Interviewer: What surface does this nanobody cover?

Designer: A hydrophobic patch of helix and strand, with the loops around it, on a class II aldolase/adducin N-terminal domain-containing protein from Rhabditomorpha. All structures and binding changes here are computed, not measured.

Interviewer: The target sequence is: MEKDEGEGSGSECVIHTHSKSANFITQLIKSDTFEISHQEYIKGIYDPFSGKALKYSDTLTIPIIENMPSESQLLEPIRGVLENHPQAIAVLVRNHGLFVWGPTWESTKIMTECIDYLLELAIEMEKMSIPLVKEGGFEKEDNLSEKMRTLLFSDVASV

The starting nanobody, likewise numbered sequentially, is: QVQLAESGGGLVQPGGSLRLSCSASGGFFLALKMGWYRQAPGKQRELVASIKAGPDDSTNYADSVKGRFTISRDNVEKRVYLEMNNLKPEDTAVYYCNAKRILLEYWGQGTQVTVSS

A model of the two together, with the target as the first chain:
Amino acid sequence: MEKDEGEGSGSECVIHTHSKSANFITQLIKSDTFEISHQEYIKGIYDPFSGKALKYSDTLTIPIIENMPSESQLLEPIRGVLENHPQAIAVLVRNHGLFVWGPTWESTKIMTECIDYLLELAIEMEKMSIPLVKEGGFEKEDNLSEKMRTLLFSDVASV
Amino acid sequence: QVQLAESGGGLVQPGGSLRLSCSASGGFFLALKMGWYRQAPGKQRELVASIKAGPDDSTNYADSVKGRFTISRDNVEKRVYLEMNNLKPEDTAVYYCNAKRILLEYWGQGTQVTVSS
């Protein structure tokens, strides 16, 4: 797990890891996003729109981008992720790894560990043909957050 | 993408007050560090005040404005304010709203503040 404090780029911390789970999941998922819902460790993920942890029933969505020959060449694609997916707190890079960002090093580290667990779990679920996202990913209580996430990823999916 | 729009500039006499407002469009306002910069003719753009994102709303001020200017943010309305009191002729400048996140920086178009009798 590599730490990058994001000097000169605002107030967020960044963690980059080359975990095997992050690498392998990007080979199983053909779309441009990884999604998983109804998992306990989703509650370890911070939502920058609400300022609160995600709920068990929320869908965690992580954009997937193409790898580049060097890590410095990933800065522009990652900038694009932040602009197009402002709710995102992480990005997967195909055949490479994972970047996670957050307001503090401690919270970013916790989120990275929760995501890595979820990716490991998702790999096993995919092998067993168990759906990663359950129907009814929203409850009756938070339609606004779901609408905002749908609109955000709608634009990306259309492109 | 964040778009920033400033308002509230104008002409005011020395010792007067103005309140600048900046509206931000975009769904990630809570993640943005917000700030006000100013640029007088022939000078470099300089930080006036900033306010951190998230639960730590700590503020920072240029020495020249401490005690006279107050930055604040409204996370519901997605606005940031600069209350400017006891204005001096040297505060005359174009004031710019700024927003920062990791790898991202956005600027408004600026609003003119003129302190003159």

Binder Ile102, in CDR3, rests against target Glu12, Val14 and Leu82. Does Ile102Glu help, hurt or do nothing?

Designer: It hurts predicted binding, and no reliable pose emerges. A carboxylate probably suits neither the hydrophobic patch nor the target's acidic Glu12.

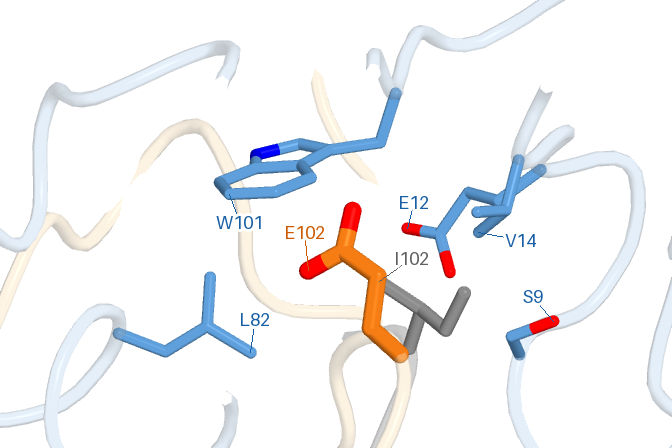
Ile102Glu near target Glu12, Val14 and Leu82, with the old side chain gray, the new one orange and target residues blue. Here and below, any dashes link polar atoms that lie close in one sampled model; the text goes by what most predictions agree on, which may be fewer bonds.

Interviewer: Binder Pro55 has no steady contact, while Leu103 lies against target Leu75, Ile78 and Leu82. What does Pro55Asn+Leu103Gly do to affinity?

Designer: It reduces predicted affinity and leaves the pose uncertain. Losing leucine's helix contacts is the likely cause, though neither edit is isolated.

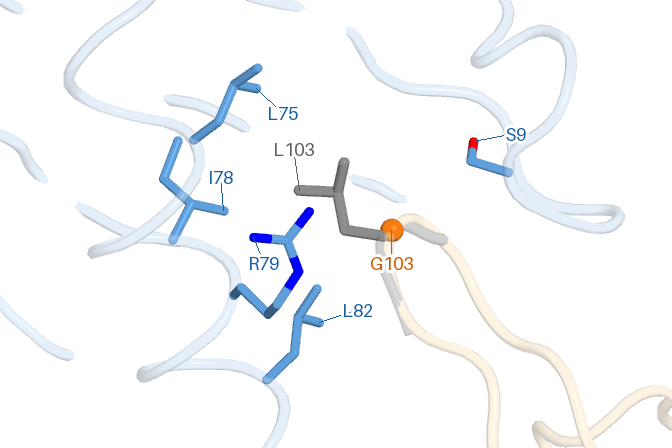
Leu103Gly, laid onto the parent pose, near target Leu75, Ile78 and Leu82.

Interviewer: Back to binder Ile102 on the hydrophobic patch. Is Ile102Tyr a good idea or a bad one?

Designer: Good: modelled affinity rises, and this becomes the parent sequence. Tyrosine keeps target Val14 and Leu82 and adds Ile78 and Trp101, while its backbone hydrogen-bonds to target Gly10 and Glu12. The ring probably fills the patch better, although binder Arg101 loses its salt bridge to target Glu12.

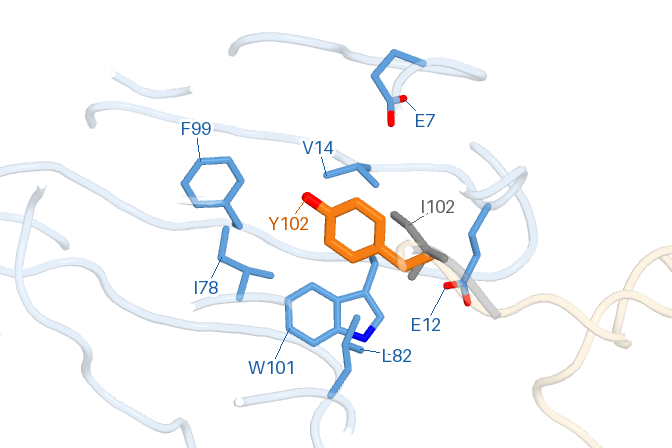
Ile102Tyr among target Val14, Ile78, Leu82 and Trp101.

Interviewer: In CDR1, Phe28 touches target Phe49 and Pro86; in CDR2, Gly54 grazes target Tyr46 and Pro103. Is binding worse or better with Phe28Leu+Gly54Tyr?

Designer: Better, the prediction says, so both carry forward. Leu28 adds target Pro48, while Tyr54 makes only glancing contact. Binder Pro55 now meets target Pro103, and the salt bridge returns. The loops may sit more snugly, but neither edit can take sole credit.

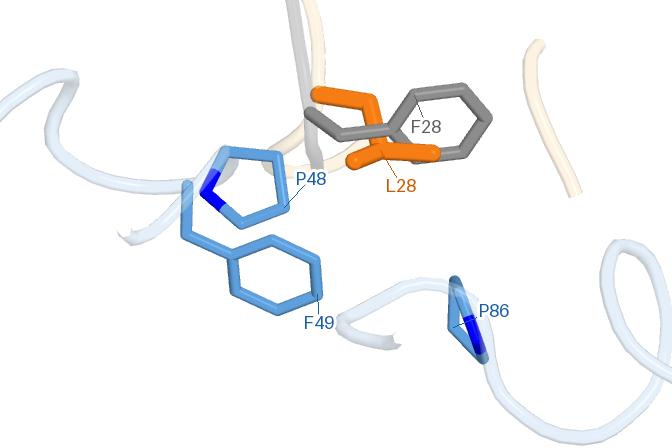
Phe28Leu beside target Pro48, Phe49 and Pro86.

Interviewer: Binder Leu30 touches target Ser50, and binder Leu103 lies along the helix. How do you rate Leu30His+Leu103Arg?

Designer: It hurts predicted binding badly, with no dependable pose. I suspect the charge against the helix's hydrophobic face, though histidine may contribute.

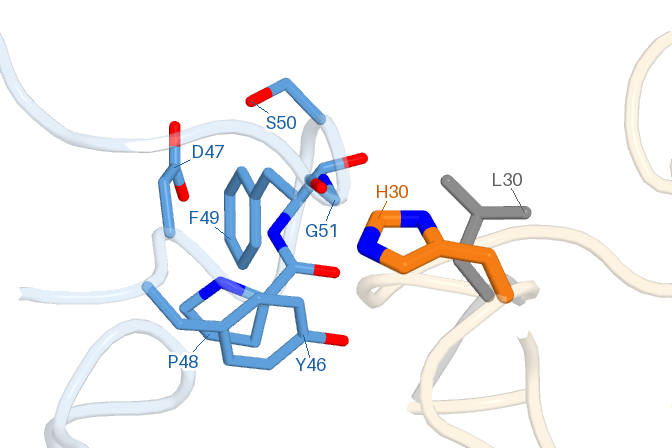
Leu30His, laid onto the parent pose, near target Pro48, Phe49 and Ser50.

Interviewer: Binder Lys33 leans on target Ser11. What does Lys33Arg do to affinity?

Designer: It leaves computed affinity about the same and is not kept. Arginine only brushes that serine; binder Lys100 gains a contact with target Gly10, while binder Tyr102 loses its bond to Glu12. These changes may cancel.

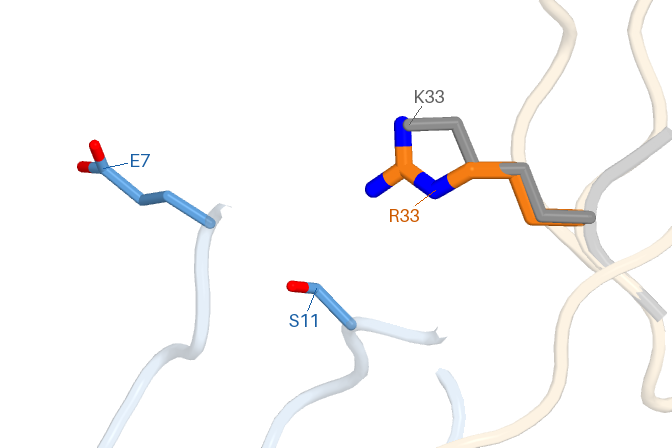
Lys33Arg near target Glu7 and Ser11.

Interviewer: Besides its salt bridge, binder Arg101 touches target Pro48 and hydrogen-bonds to the target backbone at Pro86 and Ala88. Arg101Thr: good idea or bad?

Designer: Bad; predicted binding drops sharply, and the pose is unresolved. Threonine is uncharged and presumably too short to reach those partners.

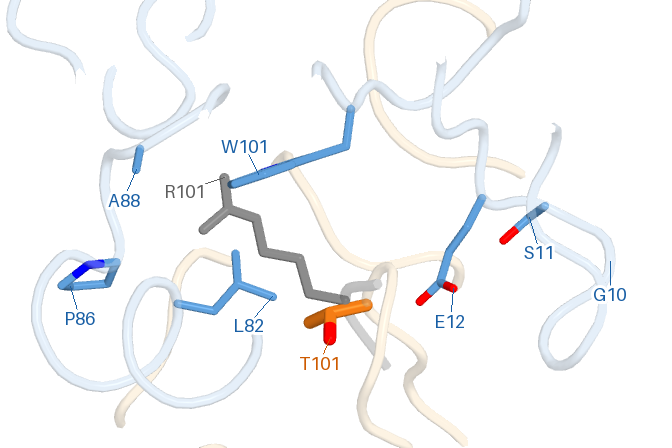
Arg101Thr near target Glu12, Pro86 and Ala88.

Interviewer: Binder Leu32 has no stable target contact. Does Leu32Phe make binding worse or better?

Designer: Worse, by prediction. Phenylalanine finds no steady partner either, while binder Leu30 loses target Ser50, and binder Ala31 and Arg101 lose target Pro48. In this parent sequence, the added bulk may displace neighbouring residues.

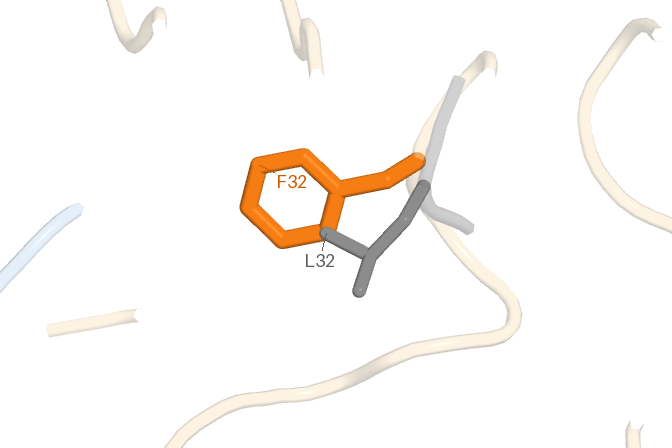
Leu32Phe, with no target residue close enough to draw.

Interviewer: Binder Gly27 skims target Phe49, and binder Arg101 holds target Glu12, Pro86 and Ala88. Does Gly27Tyr+Arg101Val help or hurt?

Designer: It hurts modelled binding greatly, leaving no trustworthy pose. As with threonine, losing arginine's reach could explain it, though Tyr27 may share the blame.

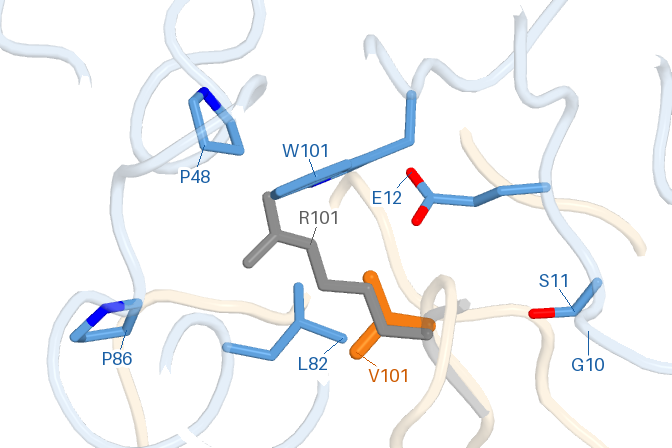
Arg101Val, laid onto the parent pose, near target Glu12, Pro48 and Pro86.

Interviewer: Binder Leu32 lacks a steady partner, Lys33 touches target Ser11, and Lys52 grazes target Glu7. What does Leu32Phe+Lys33Arg+Lys52Ile do to affinity?

Designer: It raises predicted affinity greatly, giving a new parent sequence. The pose shifts: Arg33 hydrogen-bonds to the backbone of target Pro103, Ile52 rests against that proline, and binder Tyr54 settles onto target Tyr46, Pro48 and Pro103. Binder Arg101 again loses its salt bridge, suggesting that its backbone partners matter more. Neither Leu32Phe nor Lys33Arg helps alone, so the gain probably comes from Ile52 or the combination.

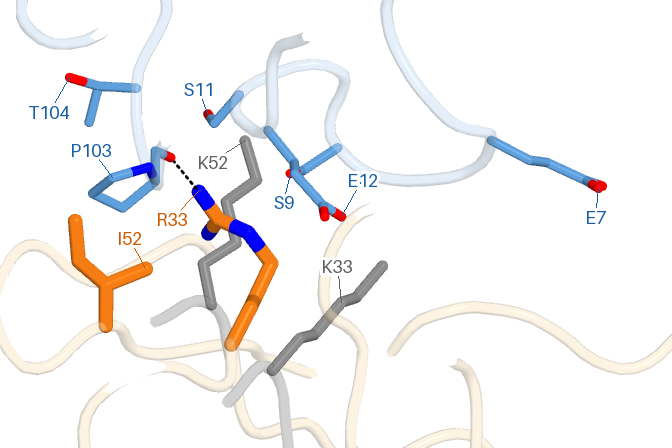
Lys33Arg+Lys52Ile near target Glu7, Ser11 and Pro103.

Interviewer: Binder Phe32 has no steady contact, Arg33 bonds to target Pro103, and Tyr102 sits on the hydrophobic patch. Is Phe32Leu+Arg33Lys+Tyr102Phe a good idea or a bad one?

Designer: Bad; expected binding drops. Phe102 still covers the patch but lacks the bond to target Glu12, and both Lys33 and binder Ile52 lose target Pro103. That lost grip may be responsible, though the edits cannot be separated.

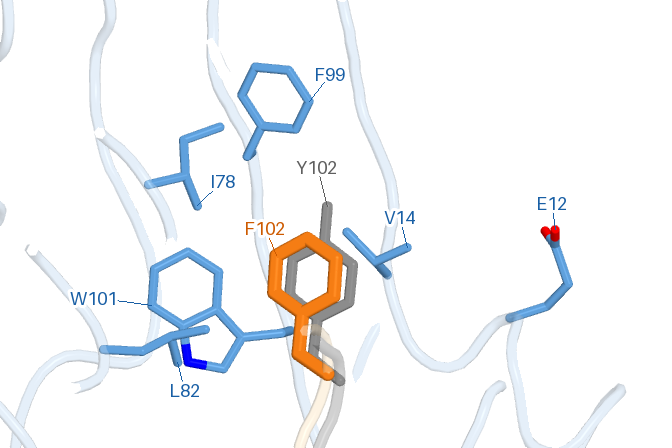
Tyr102Phe among target Val14, Ile78, Leu82 and Trp101.

Interviewer: Binder Leu30 still touches target Ser50. Is binding worse or better with Leu30His alone?

Designer: Worse, as computed. Histidine keeps that contact and adds a hydrogen bond to the backbone of target Phe49, so the contacts do not explain the loss.

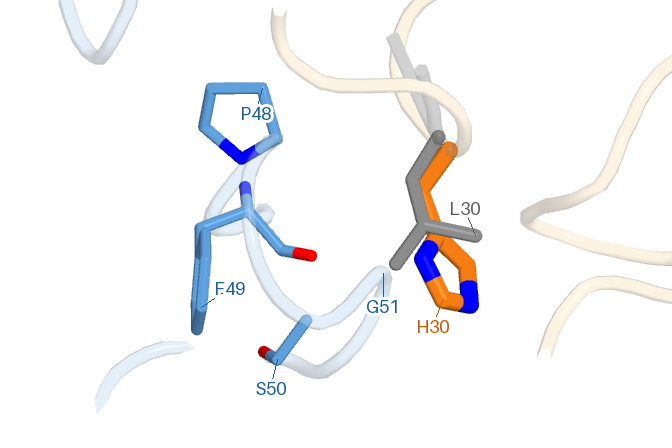
Leu30His beside target Phe49 and Ser50.

Interviewer: Binder Tyr54 nestles against target Tyr46, Pro48, Gly51 and Pro103. How do you rate Tyr54Phe?

Designer: It hurts predicted binding. Phenylalanine touches the same residues, so the hydroxyl seems to matter for a reason the contacts do not show.

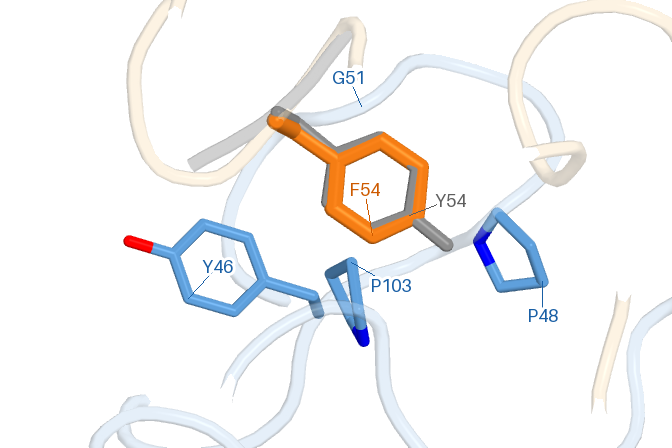
Tyr54Phe among target Tyr46, Pro48, Gly51 and Pro103.

Interviewer: Binder Tyr54 has those same partners, Lys100 bonds to the backbone of target Glu7, and Tyr102 covers the patch. What does Tyr54Ser+Lys100Pro+Tyr102Phe do to affinity?

Designer: It reduces predicted affinity steeply. In a shifted pose, Ser54 only grazes target Gly51, Pro100 meets target Ser11 and Glu12, and Phe102 reaches target Val91 and Phe99. Binder Phe32 gains contacts, but Leu28 loses target Pro48, Phe49 and Pro86. The lost loop packing probably outweighs the gains, with no single edit clearly responsible.

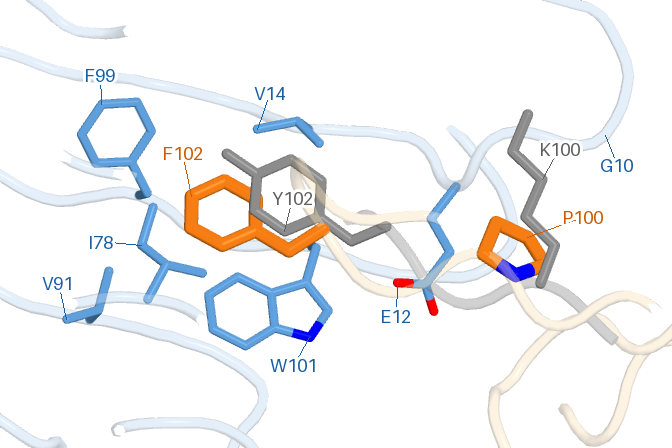
Lys100Pro+Tyr102Phe near target Glu12, Val14, Val91 and Phe99.

Interviewer: Binder Lys100 bonds to target Glu7 in the parent sequence. Lys100Arg: good idea or bad?

Designer: Neither, really; modelled binding holds steady, and lysine stays. Arginine loses that bond and merely brushes target Glu12, suggesting the bond contributes little.

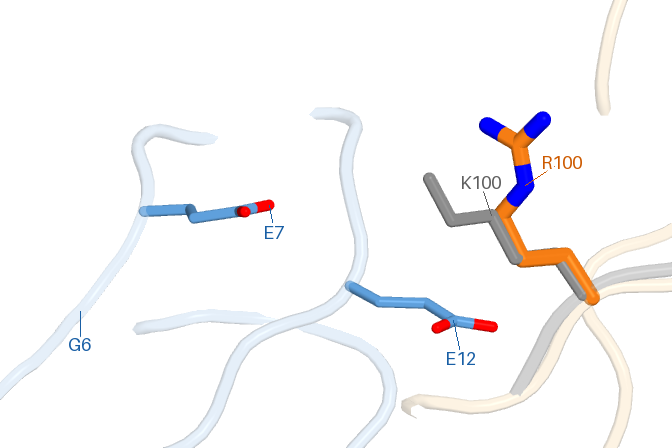
Lys100Arg near target Gly6, Glu7 and Glu12.

Interviewer: Which design comes out best overall?

Designer: Phe28Leu+Leu32Phe+Lys33Arg+Lys52Ile+Gly54Tyr+Ile102Tyr, with a confidently modelled interface and far better predicted binding than the start. Its sequence is: QVQLAESGGGLVQPGGSLRLSCSASGGLFLAFRMGWYRQAPGKQRELVASIIAYPDDSTNYADSVKGRFTISRDNVEKRVYLEMNNLKPEDTAVYYCNAKRYLLEYWGQGTQVTVSS

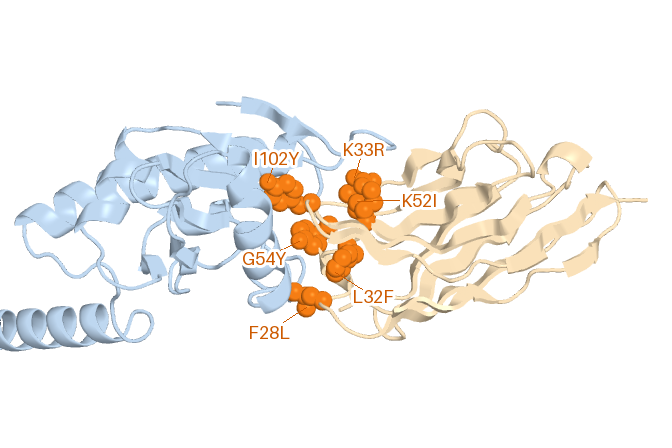
The whole final complex, with the target pale blue, the binder pale orange and side chains that differ from the start as orange spheres.

Interviewer: What does this target want from a binder?

Designer: In CDR3, the predictions favor a long hydrogen-bond donor, Arg101, reaching the target backbone at Pro86 and Ala88; an aromatic Tyr102 on target Val14, Leu82 and Trp101; and a hydrophobic Leu103 along the helix. Against the target's loops, they favor binder Leu30 and Tyr54. Binder Leu28, Phe32, Arg33 and Ile52 are supported only in combinations, the last two holding target Pro103. Binder position 100 accepts lysine or arginine.

On the binder, the predictions disfavor an acid at 102, a short side chain at 101, histidine at 30 and removing the hydroxyl at 54. Glycine or arginine at 103 also looks unfavorable, though each appears only alongside another edit.